# Shaping a minibinder against a bacterial endonuclease

The starting design is a 67-residue helical minibinder that rests its first two helices against an endonuclease from the Rhizobium/Agrobacterium group.

Target sequence: MTGFVYMMSDKPRGVIYTGVTSDLHGRIWEHRNEIHKGFTQKYRAKNLVWFENHPNIVLAIQREKSLKRYMREWKIKLIEELNPTWIDLYERIDEIENVYRPHPNTREWNDYN

Starting binder: DSLTDKEVLRILESLKDDDPDDHFSIKSYSSILIKDGKADVLKDYVEKAGFDPKLAKKILDFTEKNQ

Predicted starting complex, target first:
């Protein structure tokens, strides 16, 4: 089961929501079509601004947990390396491949290699 | 392409630490287990493993609707 880590935002350098899924198209559709539910939505981010391909969902979950602990500026750096203008990538999911490459000679590298 | 017992446990542990108000995250982890035929394993773990009551209710409600 392949996995995707992704980031949603409302505008360039806006709020950042980090998530994981085995079905990127379906999950982003859900984000885009969520109507106001309950009292408070912490994030109203409808734009897919970044995603990362992983060989399986468990490795993607591990990466997502790590990214949720990142400082905001590190998340912005990841986004701008792939998507400098923060455009919505939803229509380009099949055109983009952003494969996670862990640092060589780490335990994480061996899981991917 | 079935999840191993180790992989199932890792997903369950990640779900236990989840934010009760992050419904997309709860849905993501729960749906992975449900699609793999692990809905009963998920329900049993949530009931026995000391989950936050708010989080547990949301997981169990989601699982009942989607198994």
């Amino acid at each position: 089961m392949t996995g995707f880590v992704y980031m949603m935002s409302d505008k360039p350098r806006g709020v950042i929501y980090t998530g994981v899924t085995s079905d990127l198209h379906g999950r982003i559709w859900e984000h885009r079509n969520e109507i106001h539910k309950g009292f408070t939505q912490k994030y109203r981010a409808k734009n897919l601004v970044w995603f990362e391909n992983h060989p399986n969902i468990v490795l993607a979950i591990q990466r997502e947990k790590s990214l949720k602990r990142y400082m905001r500026e590190w998340k912005i750096k990841l986004i701008e390396e792939l998507n400098p203008t923060w455009i919505d990538l939803y229509e380009r999911i099949d055109e983009i491949e952003n494969v996670y490459r862990p640092h060589p000679n780490t335990r994480e590298w061996n899981d991917y290699n | 392409d079935s999840l191993t017992d180790k992989e199932v446990l890792r997903i369950l542990e990640s779900l236990k630490d989840d934010d009760p108000d992050d419904h997309f995250s709860i849905k993501s982890y729960s749906s992975i287990l449900i699609k793999d035929g692990k809905a009963d394993v998920l329900k049993d773990y949530v009931e026995k493993a000391g989950f936050d009551p708010k989080l547990a209710k949301k997981i169990l409600d989601f699982t009942e609707k989607n198994q």

Binder helix 1 lies along the target helix bearing V58, I61, Q62 and K65. Helix 2 crosses the target's strand at V20 and reaches another target helix at R27, E30 and H31. Every structure and effect on binding here comes from computation, not experiment. Each design mutates the incumbent, the best design so far.

## Helix 2 and the target's central strand

S25W replaces a serine that only grazes the target's Y17, E64 and K68. The design ranks far lower than the starting incumbent. It has no reliable pose, but a plausible explanation is that the indole ring needs more room than this site offers.

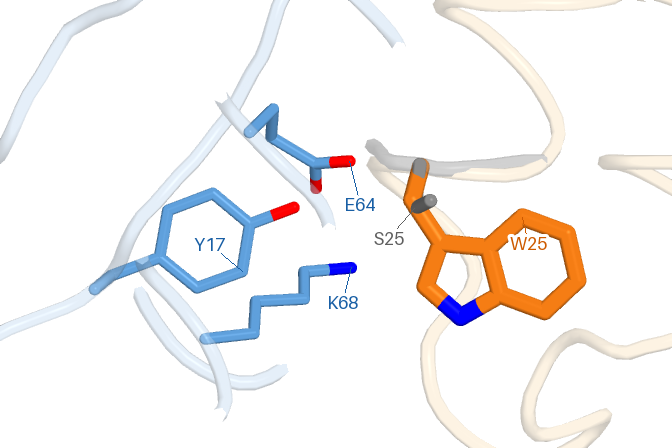
S25W is shown with the old side chain in gray, the new one in orange, and target residues Y17, E64 and K68 in blue. Only one of the repeated predictions is pictured each time, with dashes for its possible hydrogen bonds; the text goes by what most predictions agree on, which may be fewer bonds.

Y29N changes a tyrosine that lies against the target's V20 and I61 and hydrogen-bonds to its E64. Binding is predicted to weaken greatly, and the binder's placement becomes uncertain. Asparagine is probably too short and polar to cover the hydrophobic pair while reaching the glutamate.

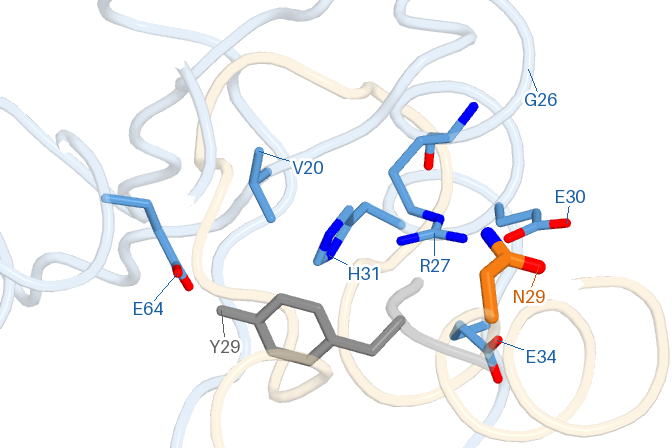
Y29N is overlaid on the earlier pose, with target residues including V20, R27 and E64.

S28W alters a serine that hydrogen-bonds to the target's R27 and V20 backbone. The result is a much poorer predicted binder with no dependable pose. Losing the hydroxyl and pushing a large ring toward the strand could both contribute.

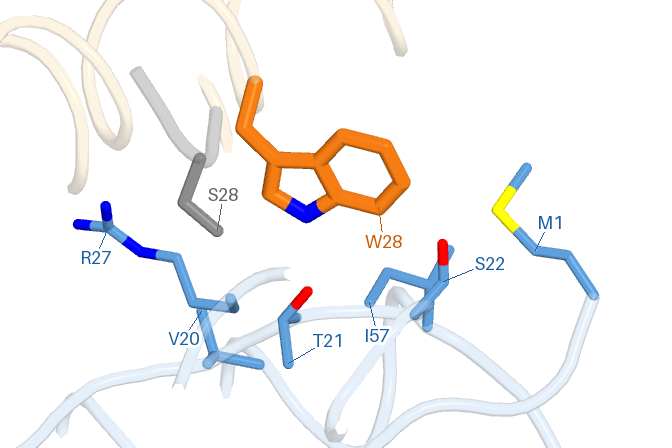
S28W appears with the target's V20, T21, R27 and I57.

F24I swaps out a phenylalanine that contacts the target's R27, E30 and H31 and makes a backbone hydrogen bond to that arginine. This design ranks lower. Isoleucine touches the target's Y17, H31 and Y43, while binder S28 loses its hydrogen bond to target R27. A branched side chain apparently fits this surface less well than a flat ring.

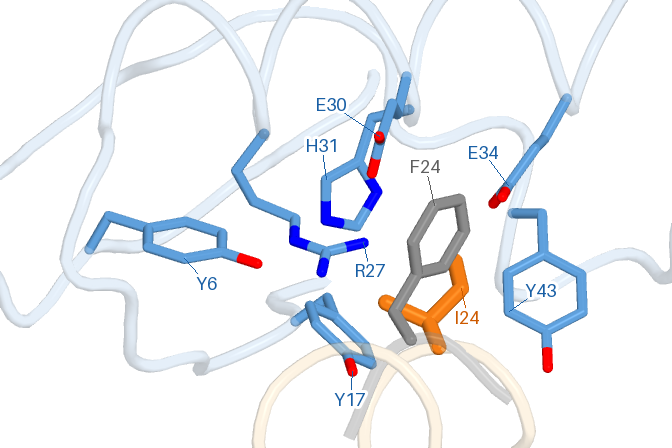
F24I is drawn among target residues Y17, R27, E30, H31 and Y43.

S28Y returns to the serine bonded to target V20 and R27. It is predicted to destabilize the complex severely, and no convincing pose emerges. Tyrosine keeps a hydroxyl, but likely holds it too far out to substitute for serine's.

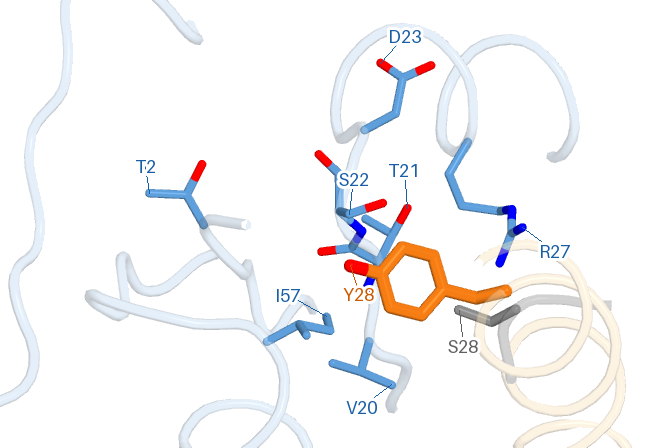
S28Y is superimposed on the earlier pose near target V20, T21 and R27.

F24N puts a small amide where the ring meets the target's R27, E30 and H31. The design ranks far below the incumbent. Its contacts cannot be assigned reliably, though the loss of a broad nonpolar surface is a likely cause.

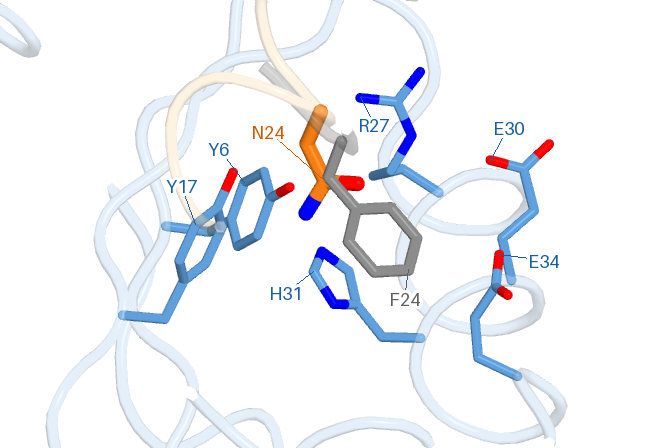
F24N is placed on the earlier pose beside target R27, E30 and H31.

S25F exchanges the serine that brushes target Y17, E64 and K68 for phenylalanine. Predicted binding is much weaker. The ring only skims target Y17, and although binder H23 gains contact with target F39, binder D22 loses its salt bridge to target K68. The added bulk seems to disturb its neighbors without finding a pocket.

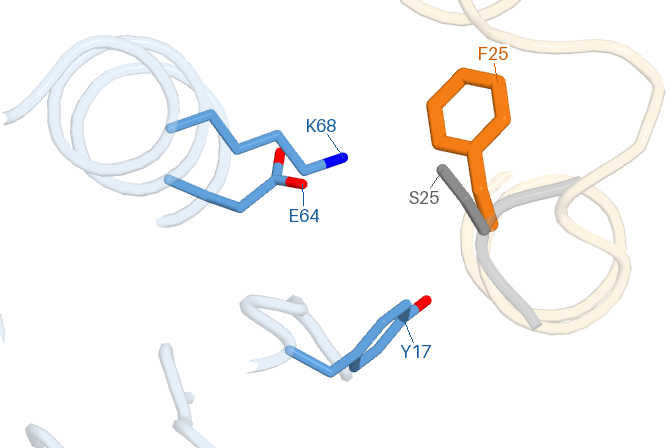
S25F is shown with target Y17, E64 and K68.

S25Y gives the same lightly contacting serine a ring with a polar tip. It ranks far lower and yields no trustworthy pose. With three aromatic replacements faring alike, the site looks cramped: sparse contacts need not mean spare room.

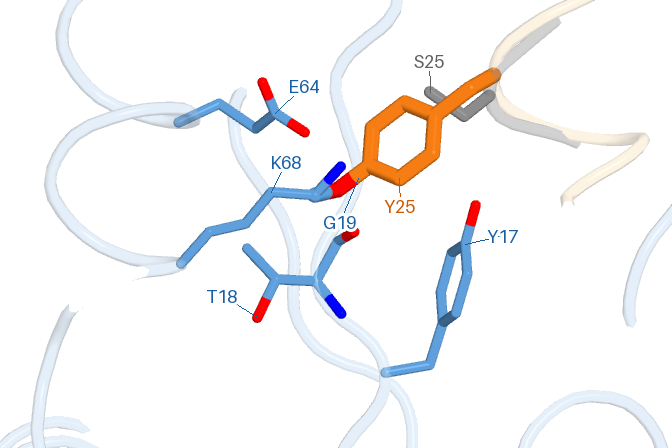
S25Y appears beside target Y17, T18, G19, E64 and K68.

F24K substitutes lysine for the ring lying against target R27, E30 and H31. This is a far poorer predicted binder, with an unresolved placement. Any attraction to target E30 presumably fails to repay the lost aromatic packing. The starting design remains the incumbent.

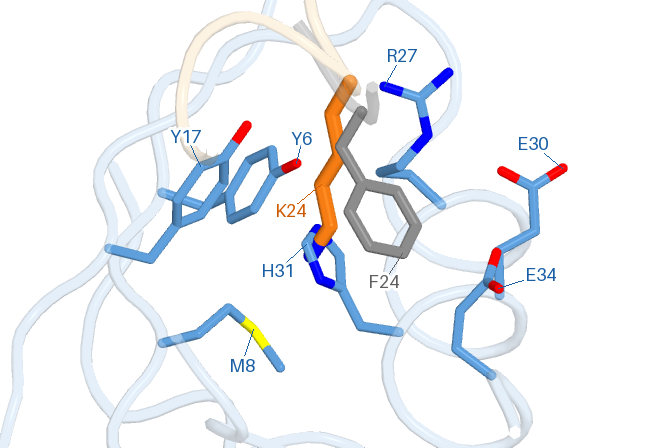
F24K is overlaid on the earlier pose among target Y17, R27, E30 and H31.

## Helix 1 and the surface around target V58

R10Y replaces an arginine that touches the target's V58 and Q62 and hydrogen-bonds to the latter. The design ranks far higher and becomes the incumbent, so R10Y is carried forward. Tyrosine contacts target I61 as well as V58 and Q62, suggesting that a ring covers this largely hydrophobic patch better than a flexible, charged chain.

Elsewhere, binder H23 meets target F39, binder K27 pairs with target E34, and binder S14 bonds to target K65 through its side chain instead of its backbone. Binder D22 loses its salt bridge to target K68, and binder F24 its backbone bond to target R27.

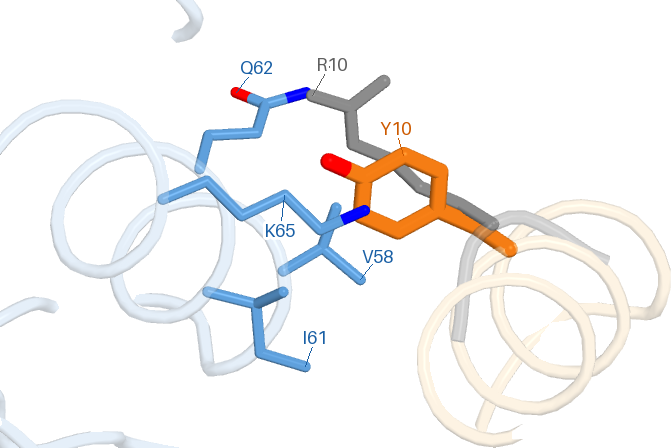
R10Y is drawn with target V58, I61, Q62 and K65.

E7Q neutralizes a glutamate that, in the incumbent, hydrogen-bonds to target N56 and leans on target V58. The mutation is predicted to weaken binding sharply, leaving no reliable pose. Because the two side chains are similar in size, the charge may matter, although the contacts do not explain so large an effect.

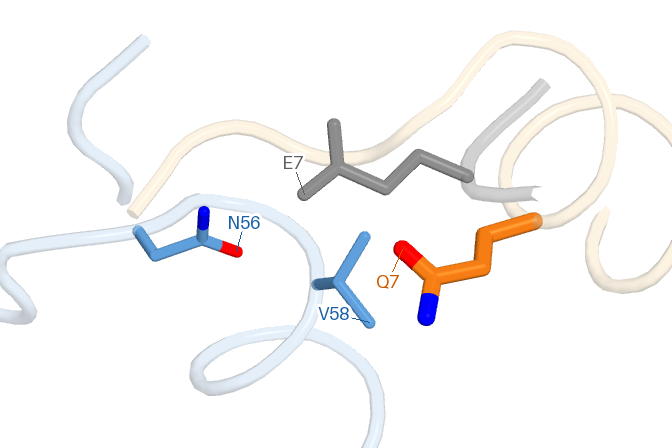
E7Q is set on the earlier pose next to target N56 and V58.

## Helix 2 and the surrounding loops

S28Q lengthens the serine that bonds to the target's R27 and V20 backbone. The design ranks far lower. Glutamine keeps the backbone bond and touches target G19 and V20, but the binder shifts. Its D22, H23 and K27 lose packing with target Y17, packing with F39 and the salt bridge to E34, respectively. Even a polar extension seems to push the helix out of place.

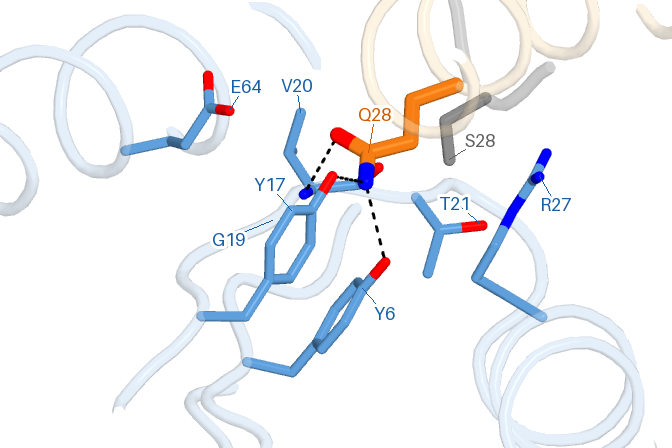
S28Q is shown among target Y17, G19, V20 and R27.

H23W enlarges the histidine resting on target F39. It is predicted to destabilize the complex greatly. No pose is dependable, but tryptophan may simply be too big to sit against this part of the target.

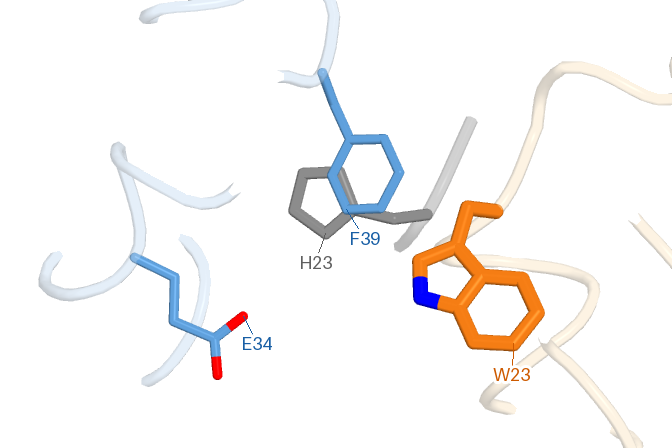
H23W is superimposed on the earlier pose with target E34 and F39.

F24D introduces an acid where the ring now contacts target R27, E30, H31 and E34. A much poorer predicted binder results, with no settled placement. Aspartate probably sacrifices the ring's packing and may also repel the two glutamates.

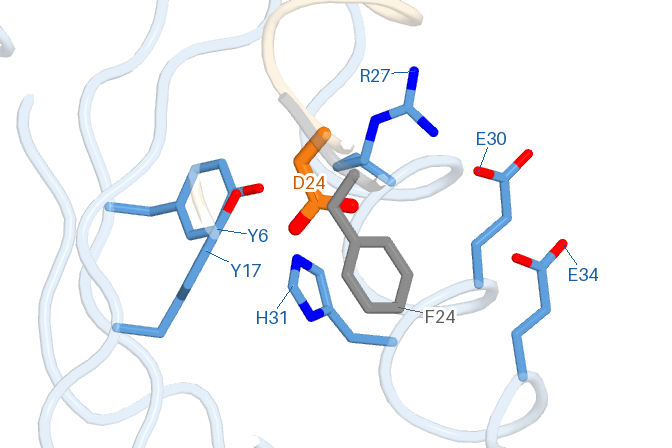
F24D is laid over the earlier pose near target R27, E30, H31 and E34.

K27E reverses the charge of the binder lysine paired with target E34. The mutation is predicted to strengthen binding and joins R10Y in the incumbent. In a shifted pose, the glutamate forms a salt bridge with target R27, nestles against target F39 and T40, and hydrogen-bonds to both the side chain and backbone of T40. A positive charge beside hydrogen-bond donors plausibly suits a carboxylate.

The wider rearrangement may also count. Binder L3 reaches target M1, binder F24 meets target Y6, and binder D22 trades its contacts with target Y17 for the salt bridge to K68. Binder Y10 lets go of target Q62.

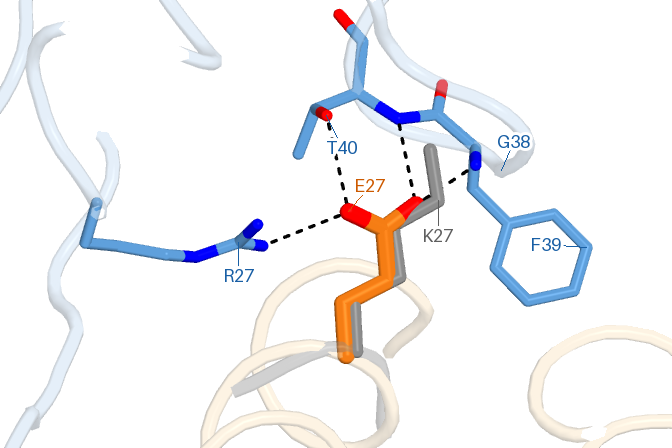
K27E is shown with the old binder overlaid on the new pose, beside target R27, G38, F39 and T40.

## The patch around target I57

I32L reshapes a side chain that sits against target V20, T21 and I57. The ranking is essentially unchanged, and the incumbent stays. Leucine touches target T21, S22 and I57, while binder I11 loses contact with target I61 and binder K35 loses a salt bridge to target D23. The site appears to accept either aliphatic shape.

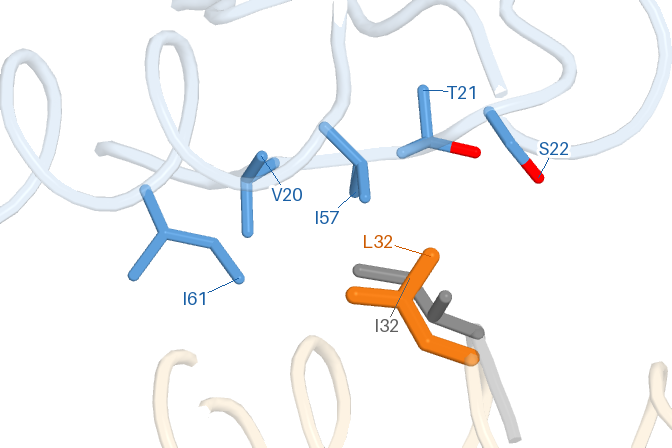
I32L appears with target V20, T21, S22, I57 and I61.

E7L puts a hydrophobic residue in place of the glutamate now lying against target I57 and V58. The design ranks far lower. Leucine keeps only the V58 contact, binder Y29 stops packing against target E64, and binder F24 gains target M8. Together with E7Q, this suggests that the carboxylate matters despite its nonpolar neighbors.

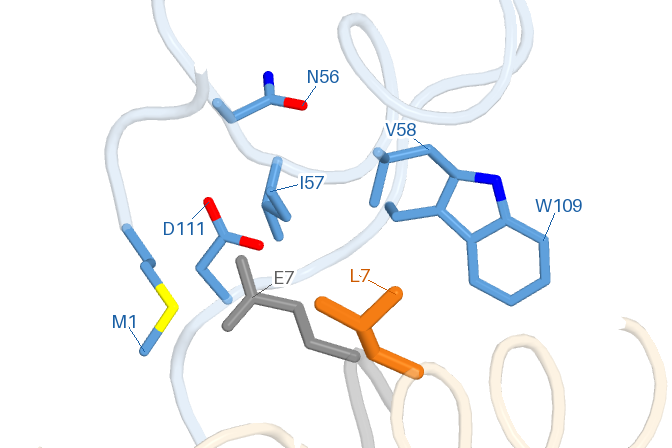
E7L is drawn with target residues including N56, I57 and V58.

L3F enlarges a leucine near the binder's N-terminus that touches target M1. Predicted binding stays about the same, so the mutation is not kept. The ring retains M1 and, along with binder I11, reaches target I57, while binder S28 regains its bond to the target's V20 backbone. These gains may be offset by the loss of binder S14's hydrogen bond to target K65 and binder E27's salt bridge to target R27.

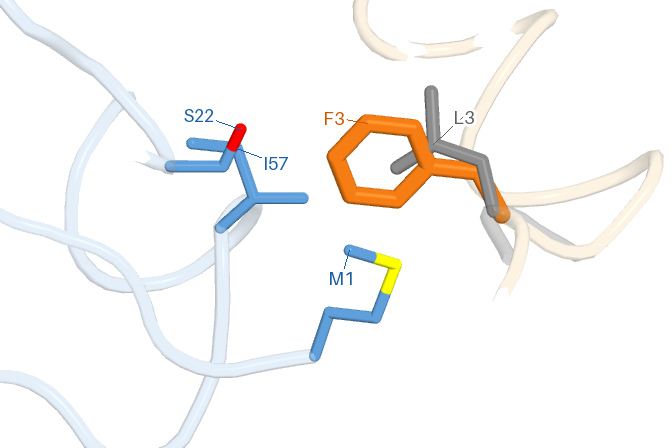
L3F is shown beside target M1, S22 and I57.

## The whole interface

The best design overall is R10Y/K27E, which ranks far higher than the start and has a confidently predicted interface.

Final binder: DSLTDKEVLYILESLKDDDPDDHFSIESYSSILIKDGKADVLKDYVEKAGFDPKLAKKILDFTEKNQ

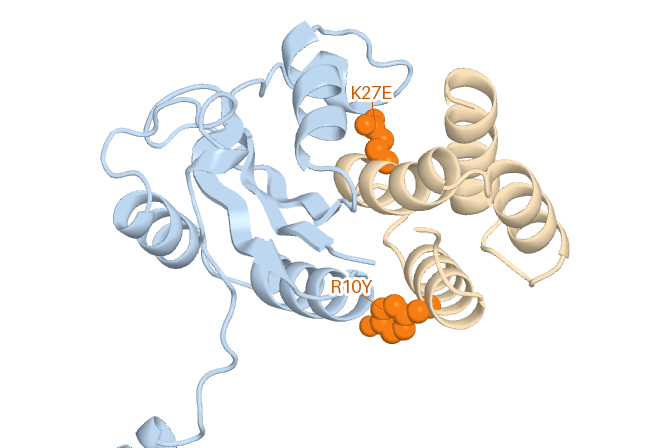
The final complex shows the target in pale blue and the binder in pale orange, with the R10Y/K27E side chains as orange spheres.

The predictions favor aromatic rings at three binder positions: tyrosine at 10 over target V58 and I61, phenylalanine at 24 against target Y6, Y17 and H31, and tyrosine at 29 spanning target V20, I61 and E64. They also favor glutamate at 27, facing target R27 and T40, and at 7, for less obvious reasons. Hydrophobic positions allow some choice, with leucine or phenylalanine at 3 and isoleucine or leucine at 32.

Binder positions 25 and 28 fare best as small serines. The predictions argue against enlarging either, placing tryptophan at 23, removing the rings at 24 or 29, or neutralizing position 7.